Engineer: A helical surface that mixes greasy side chains with charged ones poses a problem: a binder must cover the first kind without stranding the second away from water or a polar partner. Here that surface belongs to a MerR family transcriptional regulator from Actinomycetota, and the binder is a nanobody.

The target: MSRKDDARTFLISVAAELAGMHAQTLRTYDRLGLVSPQRTSGGGRRYSQHDVDLLREVQRLSQDEGVNLAGIKRIIELTNQVEALQARVAELSAEVEQLRKPSTALVLWQPGARRAR

The starting nanobody: EVQLVESGGGLVQPGGSLRLSCAASGFDSIFYAYSWVRQAPGKGLEWVATITGLGRYTYYVDSVKGRFTISRDNAKKSLYLQMNSLRAEDTAVYYCARRKLLDLIPGDLDAIDHRGQGTLVTVSS

In silico complex, binder last:
């Protein structure tokens, strides 16, 4: 199980300060789908620590390595795809291992077991 | 260039616990996945655990599942391995390691592009 993360979220003004950016930049990144925070029922943006870490990395790639925003968006998309594929590989590997055992075990689906990892 | 420095190794009795730390001086990108790998005396490298680039998933070799926990703290540029219920077979030099971007197989040792010098863990009664 990955550690139950702290559910603390930040208002856009705090997230901007933590990331070293203007709040308007955060709004722009949300509209572009680059970093999209959760929304409250009233429509306000709430940024997690993970979102803040991602914002800092976007800034580093843009300013320090000169990657344009389209490139950074592609990097994030590809990284998400890699993580999804890794999860799928882990699922299939577990299924293969189960099929290699004597057929004494009908393995019921256990949604939380993969999350534990 | 990234540099990785492990610490926290030592001598511990079976059933004991240790927490390993890894400080990364170039730990600037959250997109890199990181692993712990280990080498027992006279043996080859063995993959232990991986945490993904965005940190959403962790993976473990079967022999350590339920006992070891990998974690990362991007603000502190640190990687950790909490080792509980240690056994004699866990005796090894432990290395933290950065994995190549877009690696698909969390346990693939060929995907490691940087590793530290290691920290020795000895589990002995």
């Amino acid at each position: 199980m990955s550690r139950k993360d702290d559910a603390r979220t930040f208002l856009i003004s705090v997230a901007a300060e933590l990331a070293g950016m203007h709040a308007q930049t955060l709004r722009t990144y949300d509209r572009l789908g680059l970093v999209s925070p959760q929304r409250t029922s009233g429509g306000g943006r709430r940024y997690s620590q993970h979102d803040v870490d991602l914002l800092r990395e976007v800034q580093r790639l843009s300013q320090d390595e000169g990657v344009n925003l389209a490139g950074i968006k592609r990097i994030i998309e590809l990284t998400n795809q890699v993580e999804a594929l890794q999860a799928r590989v882990a699922e299939l590997s577990a299924e293969v291992e189960q099929l290699r055992k004597p057929s004494t075990a009908l393995v019921l689906w256990q949604p939380g077991a993969r999350r534990a990892r | 260039e990234v540099q990785l420095v492990e610490s926290g190794g030592g001598l511990v009795q079976p059933g004991g616990s240790l927490r390993l730390s890894c400080a990364a001086s170039g730990f600037d990108s959250i997109f890199y996945a990181y692993s712990w790998v280990r080498q027992a005396p006279g043996k080859g490298l063995e993959w232990v655990a991986t945490i993904t680039g965005l940190g959403r998933y962790t993976y473990y070799v079967d022999s350590v599942k339920g006992r070891f926990t990998i974690s990362r703290d991007n603000a502190k540029k640190s990687l950790y391995l909490q080792m509980n219920s240690l056994r004699a077979e866990d005796t090894a030099v432990y290395y933290c390691a950065r994995r190549k971007l877009l690696d698909l197989i969390p346990g693939d040792l060929d995907a490691i592009d940087h590793r530290g010098q290691g920290t020795l863990v000895t589990v002995s009664s």

Analyst: Every structure and outcome here is a computed prediction, with no laboratory measurement behind it. Numbering runs sequentially along each chain, without an antibody scheme.

Engineer: What does Asp103Leu in the binder's CDR3 do?

Analyst: It is a predicted loss. Neither this design nor the start can be placed reliably on the target, so contacts offer no explanation.

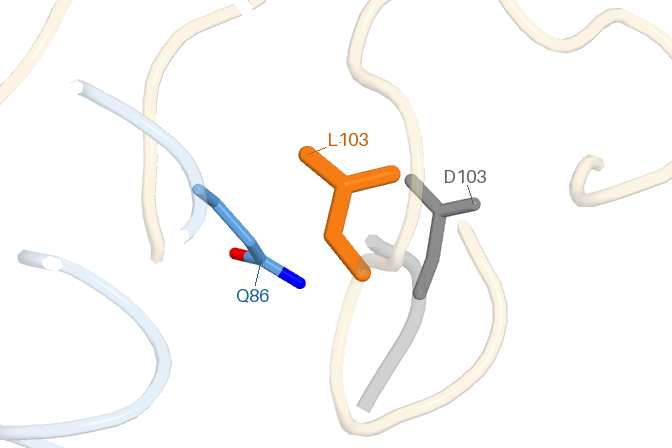
Asp103Leu near target Gln86, with the old binder overlaid on the new pose, the old side chain gray, the new orange and target residues blue. Dashes in these pictures mark polar contacts in a single prediction; the description keeps to bonds found in a majority of the models.

Engineer: And Ile30Pro in CDR1?

Analyst: Predicted affinity is lower than the start's. Proline restricts the backbone, but without a dependable pose that cause is only a guess.

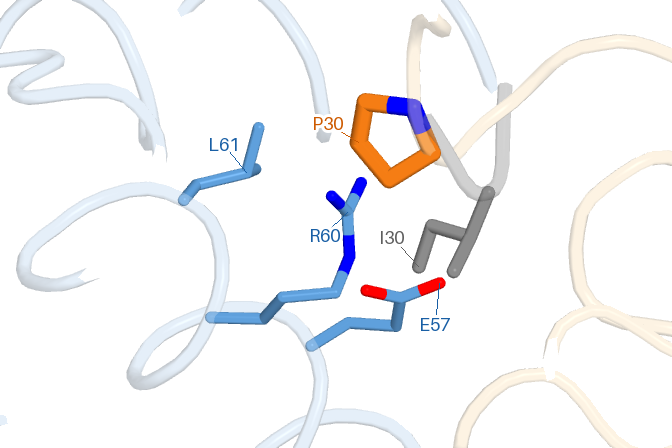
Ile30Pro overlaid near target Glu57, Arg60 and Leu61.

Engineer: Leu54Asp in CDR2?

Analyst: It is less likely to bind, by the model. A hydrophobic side chain becomes an acid, and the placement remains uncertain.

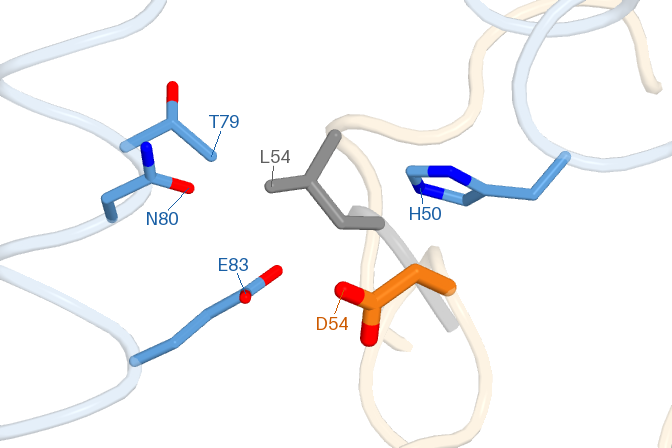
Leu54Asp with target His50, Thr79, Asn80 and Glu83.

Engineer: What about Leu102Lys+Pro106Ser in CDR3?

Analyst: The pair is a predicted loss. It adds charge and may loosen the loop, but there are no trustworthy contacts to interpret.

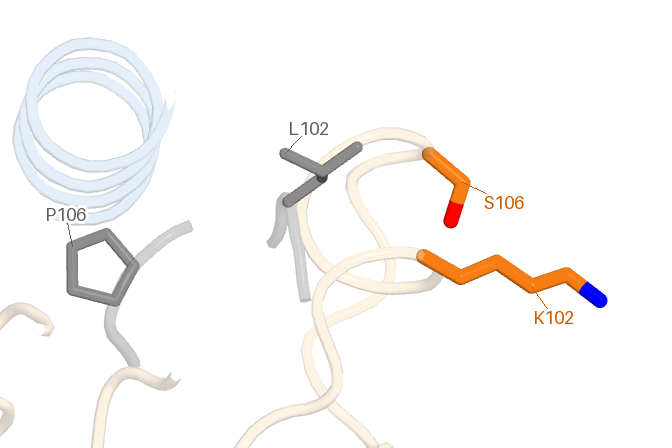
Leu102Lys+Pro106Ser overlaid, with no target residue close enough to draw.

Engineer: Ile30Leu+Thr52Ile, across CDR1 and CDR2?

Analyst: Predicted affinity is about the same. These hydrophobic replacements leave the pose unresolved, and the start remains the best design so far.

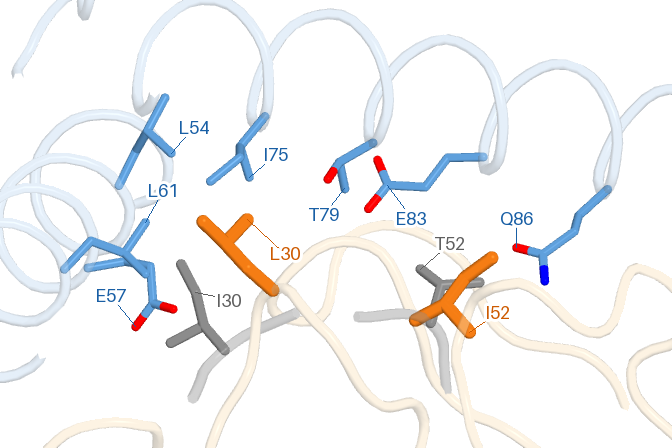
Ile30Leu+Thr52Ile overlaid near target Leu54, Glu57, Glu83 and Gln86.

Engineer: And Thr52Asn?

Analyst: The modelled interface improves, and the swap is kept. A credible pose emerges, with the binder's Asn52 resting against target Glu83 and hydrogen bonding to it. An amide reaches farther than threonine's hydroxyl, which may suit this polar patch.

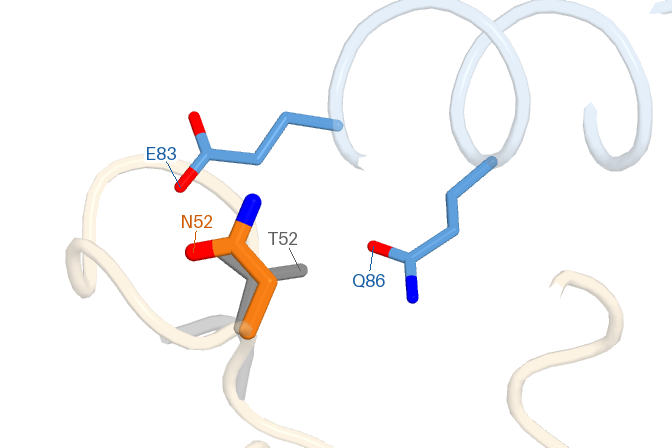
Thr52Asn with target Glu83 and Gln86.

Engineer: From there, Phe31Asn+Asn52Glu?

Analyst: That is a large predicted loss, and the pose becomes unreliable. Previously, CDR1's Phe31 lies against target Leu54, Glu57, Ile75 and Thr79. Removing its ring and placing an acid near target Glu83 could each hurt, but their effects cannot be separated.

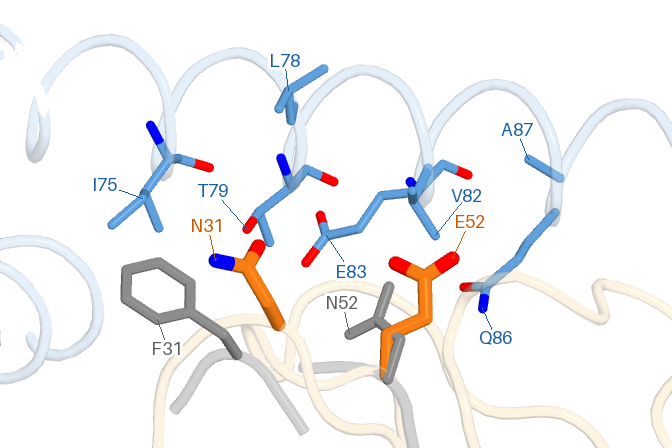
Phe31Asn+Asn52Glu laid onto the earlier pose, near target Ile75, Thr79, Glu83 and Gln86.

Engineer: How does Asp28Trp+Ala111Gly fare?

Analyst: Predicted affinity is much higher, so both carry forward. Binder position 28, in CDR1, goes from grazing target Arg60 to grazing Glu57, while CDR3's position 111 has no lasting contact either way. Elsewhere, the binder's Gly53 backbone gains a hydrogen bond to target Glu83, and its Tyr57 moves from that acid to target Met1. The benefit may be indirect, through loop shape, and neither swap can claim it alone.

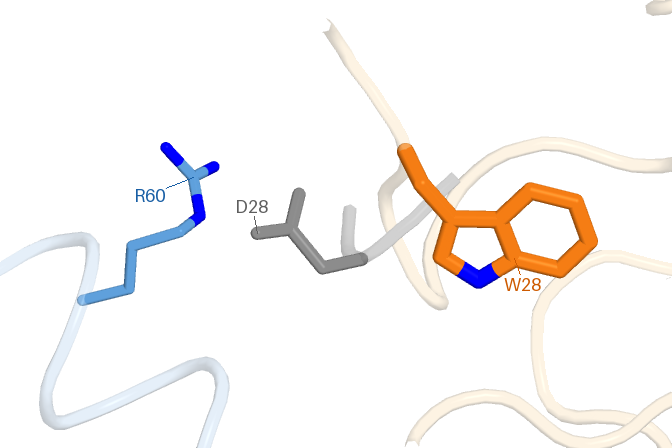
Asp28Trp with target Arg60.

Engineer: Ile30Thr+Leu101Ile?

Analyst: By the model, this is far less likely to bind, and its placement is doubtful. Beforehand, the binder's Ile30 nestles against target Asp53, Leu54 and Glu57, while CDR3's Leu101 only brushes target Val82. Reduced hydrophobic cover at position 30 is plausible, though either swap could be responsible.

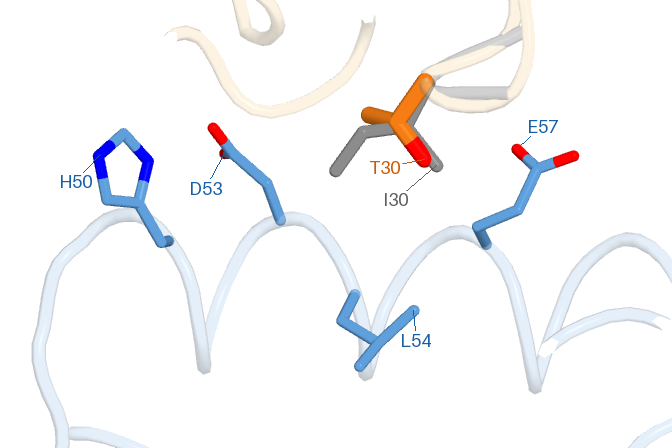
Ile30Thr with target His50, Asp53, Leu54 and Glu57.

Engineer: What happens with Asn52Tyr?

Analyst: The modelled interface deteriorates sharply. The side chain leaves target Glu83 for Gln86, and Glu83 loses both its hydrogen bond from binder Gly53 and its packing with binder Leu54. New contacts, binder Tyr57 with Glu83 and binder Leu102 with target Val82, do not compensate. The ring is probably too bulky for CDR2 to settle around the acid.

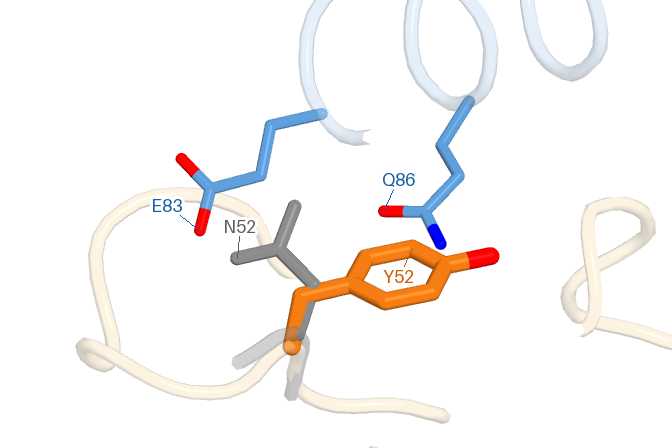
Asn52Tyr with target Glu83 and Gln86.

Engineer: Leu102Gly in CDR3?

Analyst: It is predicted to stabilize the complex and joins the best design so far. The leucine has no consistent partner, the glycine merely skims target Val82, and binder Tyr57 leaves target Met1. Those contacts explain little, though glycine may let the loop settle more easily.

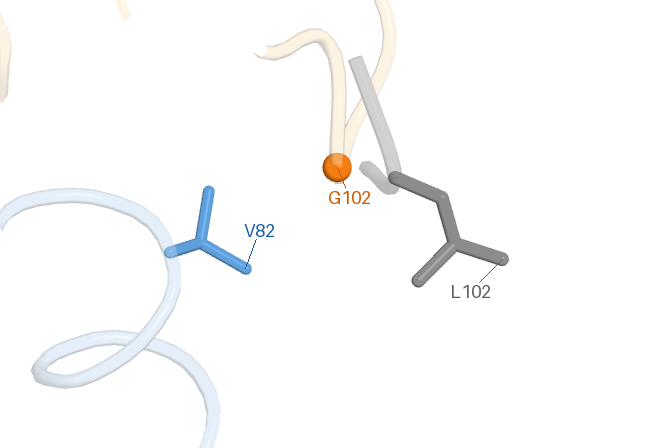
Leu102Gly with target Val82.

Engineer: And Thr58Ser in CDR2?

Analyst: The modelled interface holds about level, so threonine stays. A faint contact with target Arg114 gives way to one with target Ser2, which binder Tyr57 now also meets. Threonine's methyl seems to matter little.

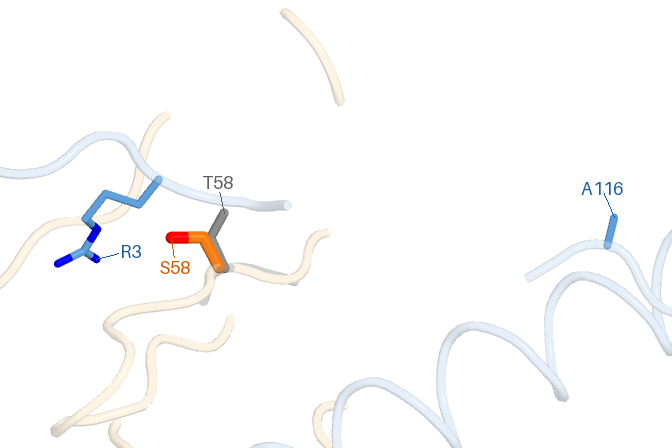
Thr58Ser with target Arg3 and Ala116.

Engineer: What about Ile30Tyr?

Analyst: Predicted affinity is much lower. Tyrosine still meets target Asp53, Leu54 and Glu57 but loses His50, and a hydrogen bond that binder Asn52 by now makes to target Gln86 disappears. Binder Phe27 gains contact with target Arg60, and binder Arg56 a salt bridge to target Glu83, yet the larger ring apparently disturbs the overall fit.

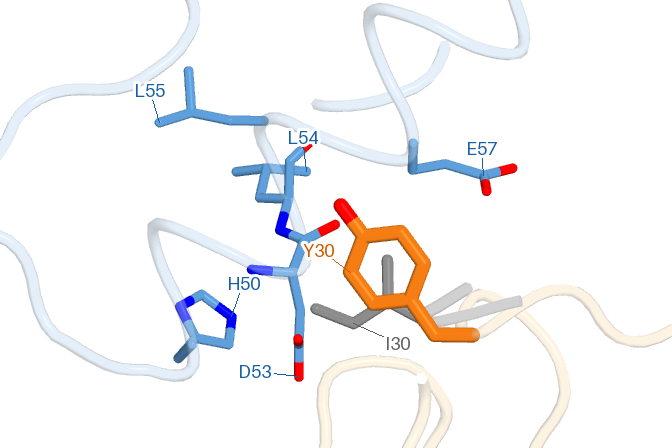
Ile30Tyr with target His50, Asp53, Leu54 and Glu57.

Engineer: Ser29Asp in CDR1?

Analyst: This is predicted to destabilize the complex. Serine hydrogen bonds to target Glu57, whereas aspartate presses a like charge against it. The pose shifts, and the repulsion probably outweighs a new salt bridge to target Arg60.

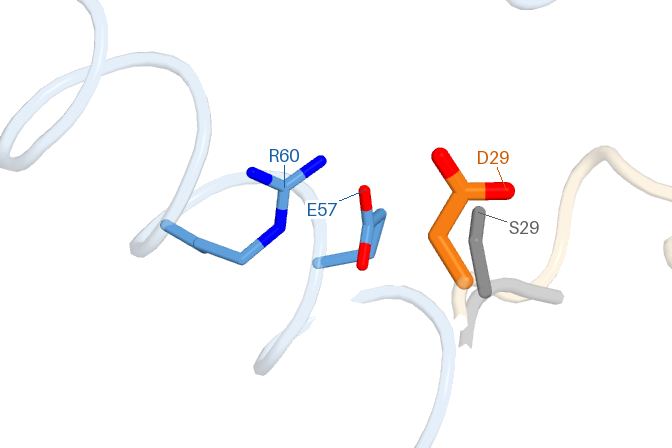
Ser29Asp with target Glu57 and Arg60.

Engineer: How about Leu54Asn+Pro106Val?

Analyst: Together they are a predicted loss. The binder's Leu54 covers target Thr79 and Glu83 while its backbone hydrogen bonds to target His50 and Glu83. Asparagine touches His50 and bonds to Glu83 but gives up Thr79. Valine meets target Gln86 more fully than proline does. However, the pose shifts, separating binder Asn52 from target Glu83 and Gln86, and binder Leu104 from target Val82. Either swap might drive that movement.

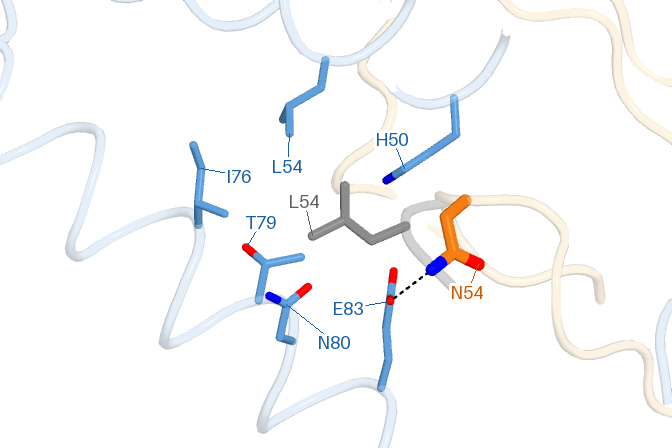
Leu54Asn with target His50, Thr79 and Glu83.

Engineer: Ser29Leu+Leu104Ala?

Analyst: The modelled interface deteriorates greatly. Leucine at binder position 29 touches target Glu57 but cannot replace serine's hydrogen bond. In CDR3, Leu104 sits against target Val82 and Leu85, whereas alanine only grazes Leu85, Gln86 and Val89. The binder's Ile30 and Asn74 also stop packing against target Asp53. Both polar and hydrophobic losses may contribute.

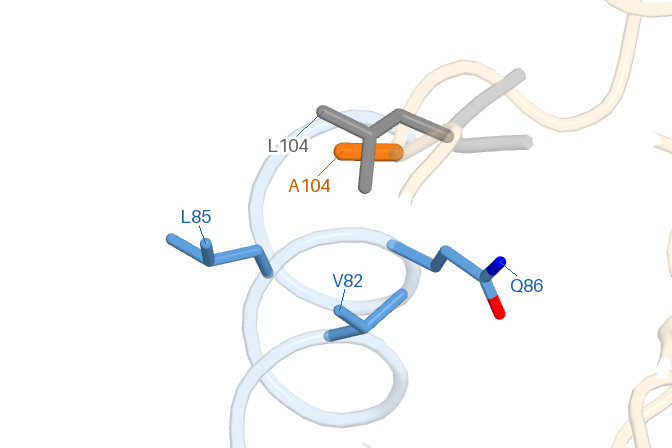
Leu104Ala with target Val82, Leu85 and Gln86.

Engineer: And Asn52Gly+Thr58Lys?

Analyst: The model makes this design much less likely to bind. Glycine gives up asparagine's contact with target Glu83 and its hydrogen bond to Gln86. Lysine trades a light touch on target Arg114 for a place near target Arg3, another positive charge, and the pose shifts. Either change could be costly.

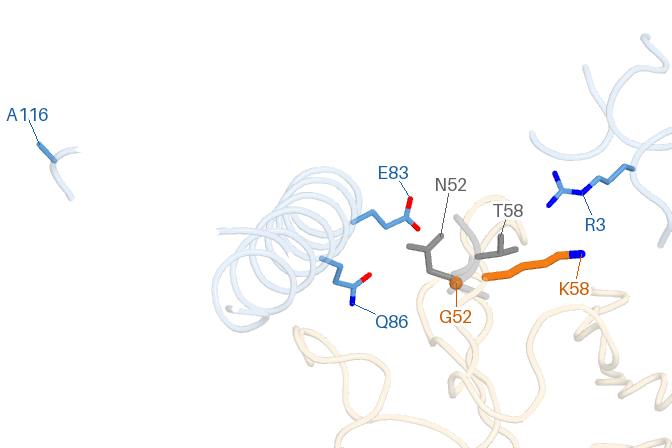
Asn52Gly+Thr58Lys with target Arg3, Glu83, Gln86 and Ala116.

Engineer: Which design is best overall?

Analyst: The one carrying Asp28Trp+Thr52Asn+Leu102Gly+Ala111Gly. Its predicted affinity is much higher than the start's, though confidence in its interface is only moderate.

Its sequence: EVQLVESGGGLVQPGGSLRLSCAASGFWSIFYAYSWVRQAPGKGLEWVATINGLGRYTYYVDSVKGRFTISRDNAKKSLYLQMNSLRAEDTAVYYCARRKLGDLIPGDLDGIDHRGQGTLVTVSS

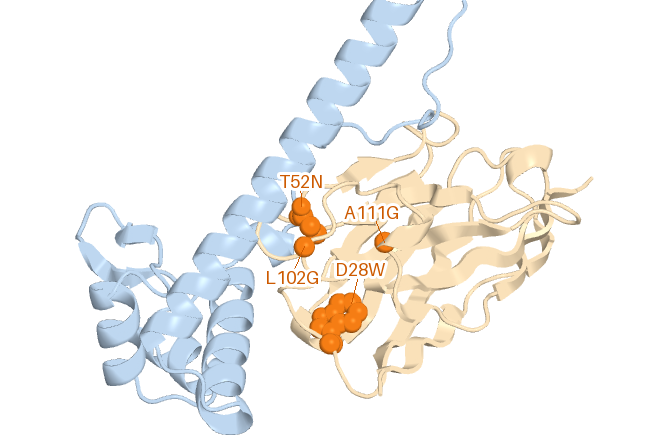
The whole final complex, with the target pale blue, the binder pale orange and side chains that differ from the start as orange spheres.

Engineer: So what does this target want from a binder?

Analyst: In CDR1, the predictions favor a small hydrogen bond donor at 29 for target Glu57, a compact hydrophobic isoleucine at 30, and phenylalanine at 31 across target Leu54, Leu61, Ile75 and Ile76. In CDR2, they favor asparagine at 52, bonding to target Gln86, and leucine at 54, with the backbone of binder residues 53 to 55 hydrogen bonding to target Glu83. CDR3's Leu104 supplies hydrophobic cover for target Val82 and Leu85. The binder's Tyr59, framework Asn74 and Asp103 backbone add hydrogen bonds to the target's Ala87 backbone, Asp53 and Gln86, respectively.

The predictions also favor the binder's Gly102 and its Trp28 and Gly111 pair, despite scant contact. They argue against bulky rings at binder positions 30 and 52, acids at 29 and 54, and, less certainly because those swaps come in pairs, stripping the hydrophobic side chains from 31 and 104.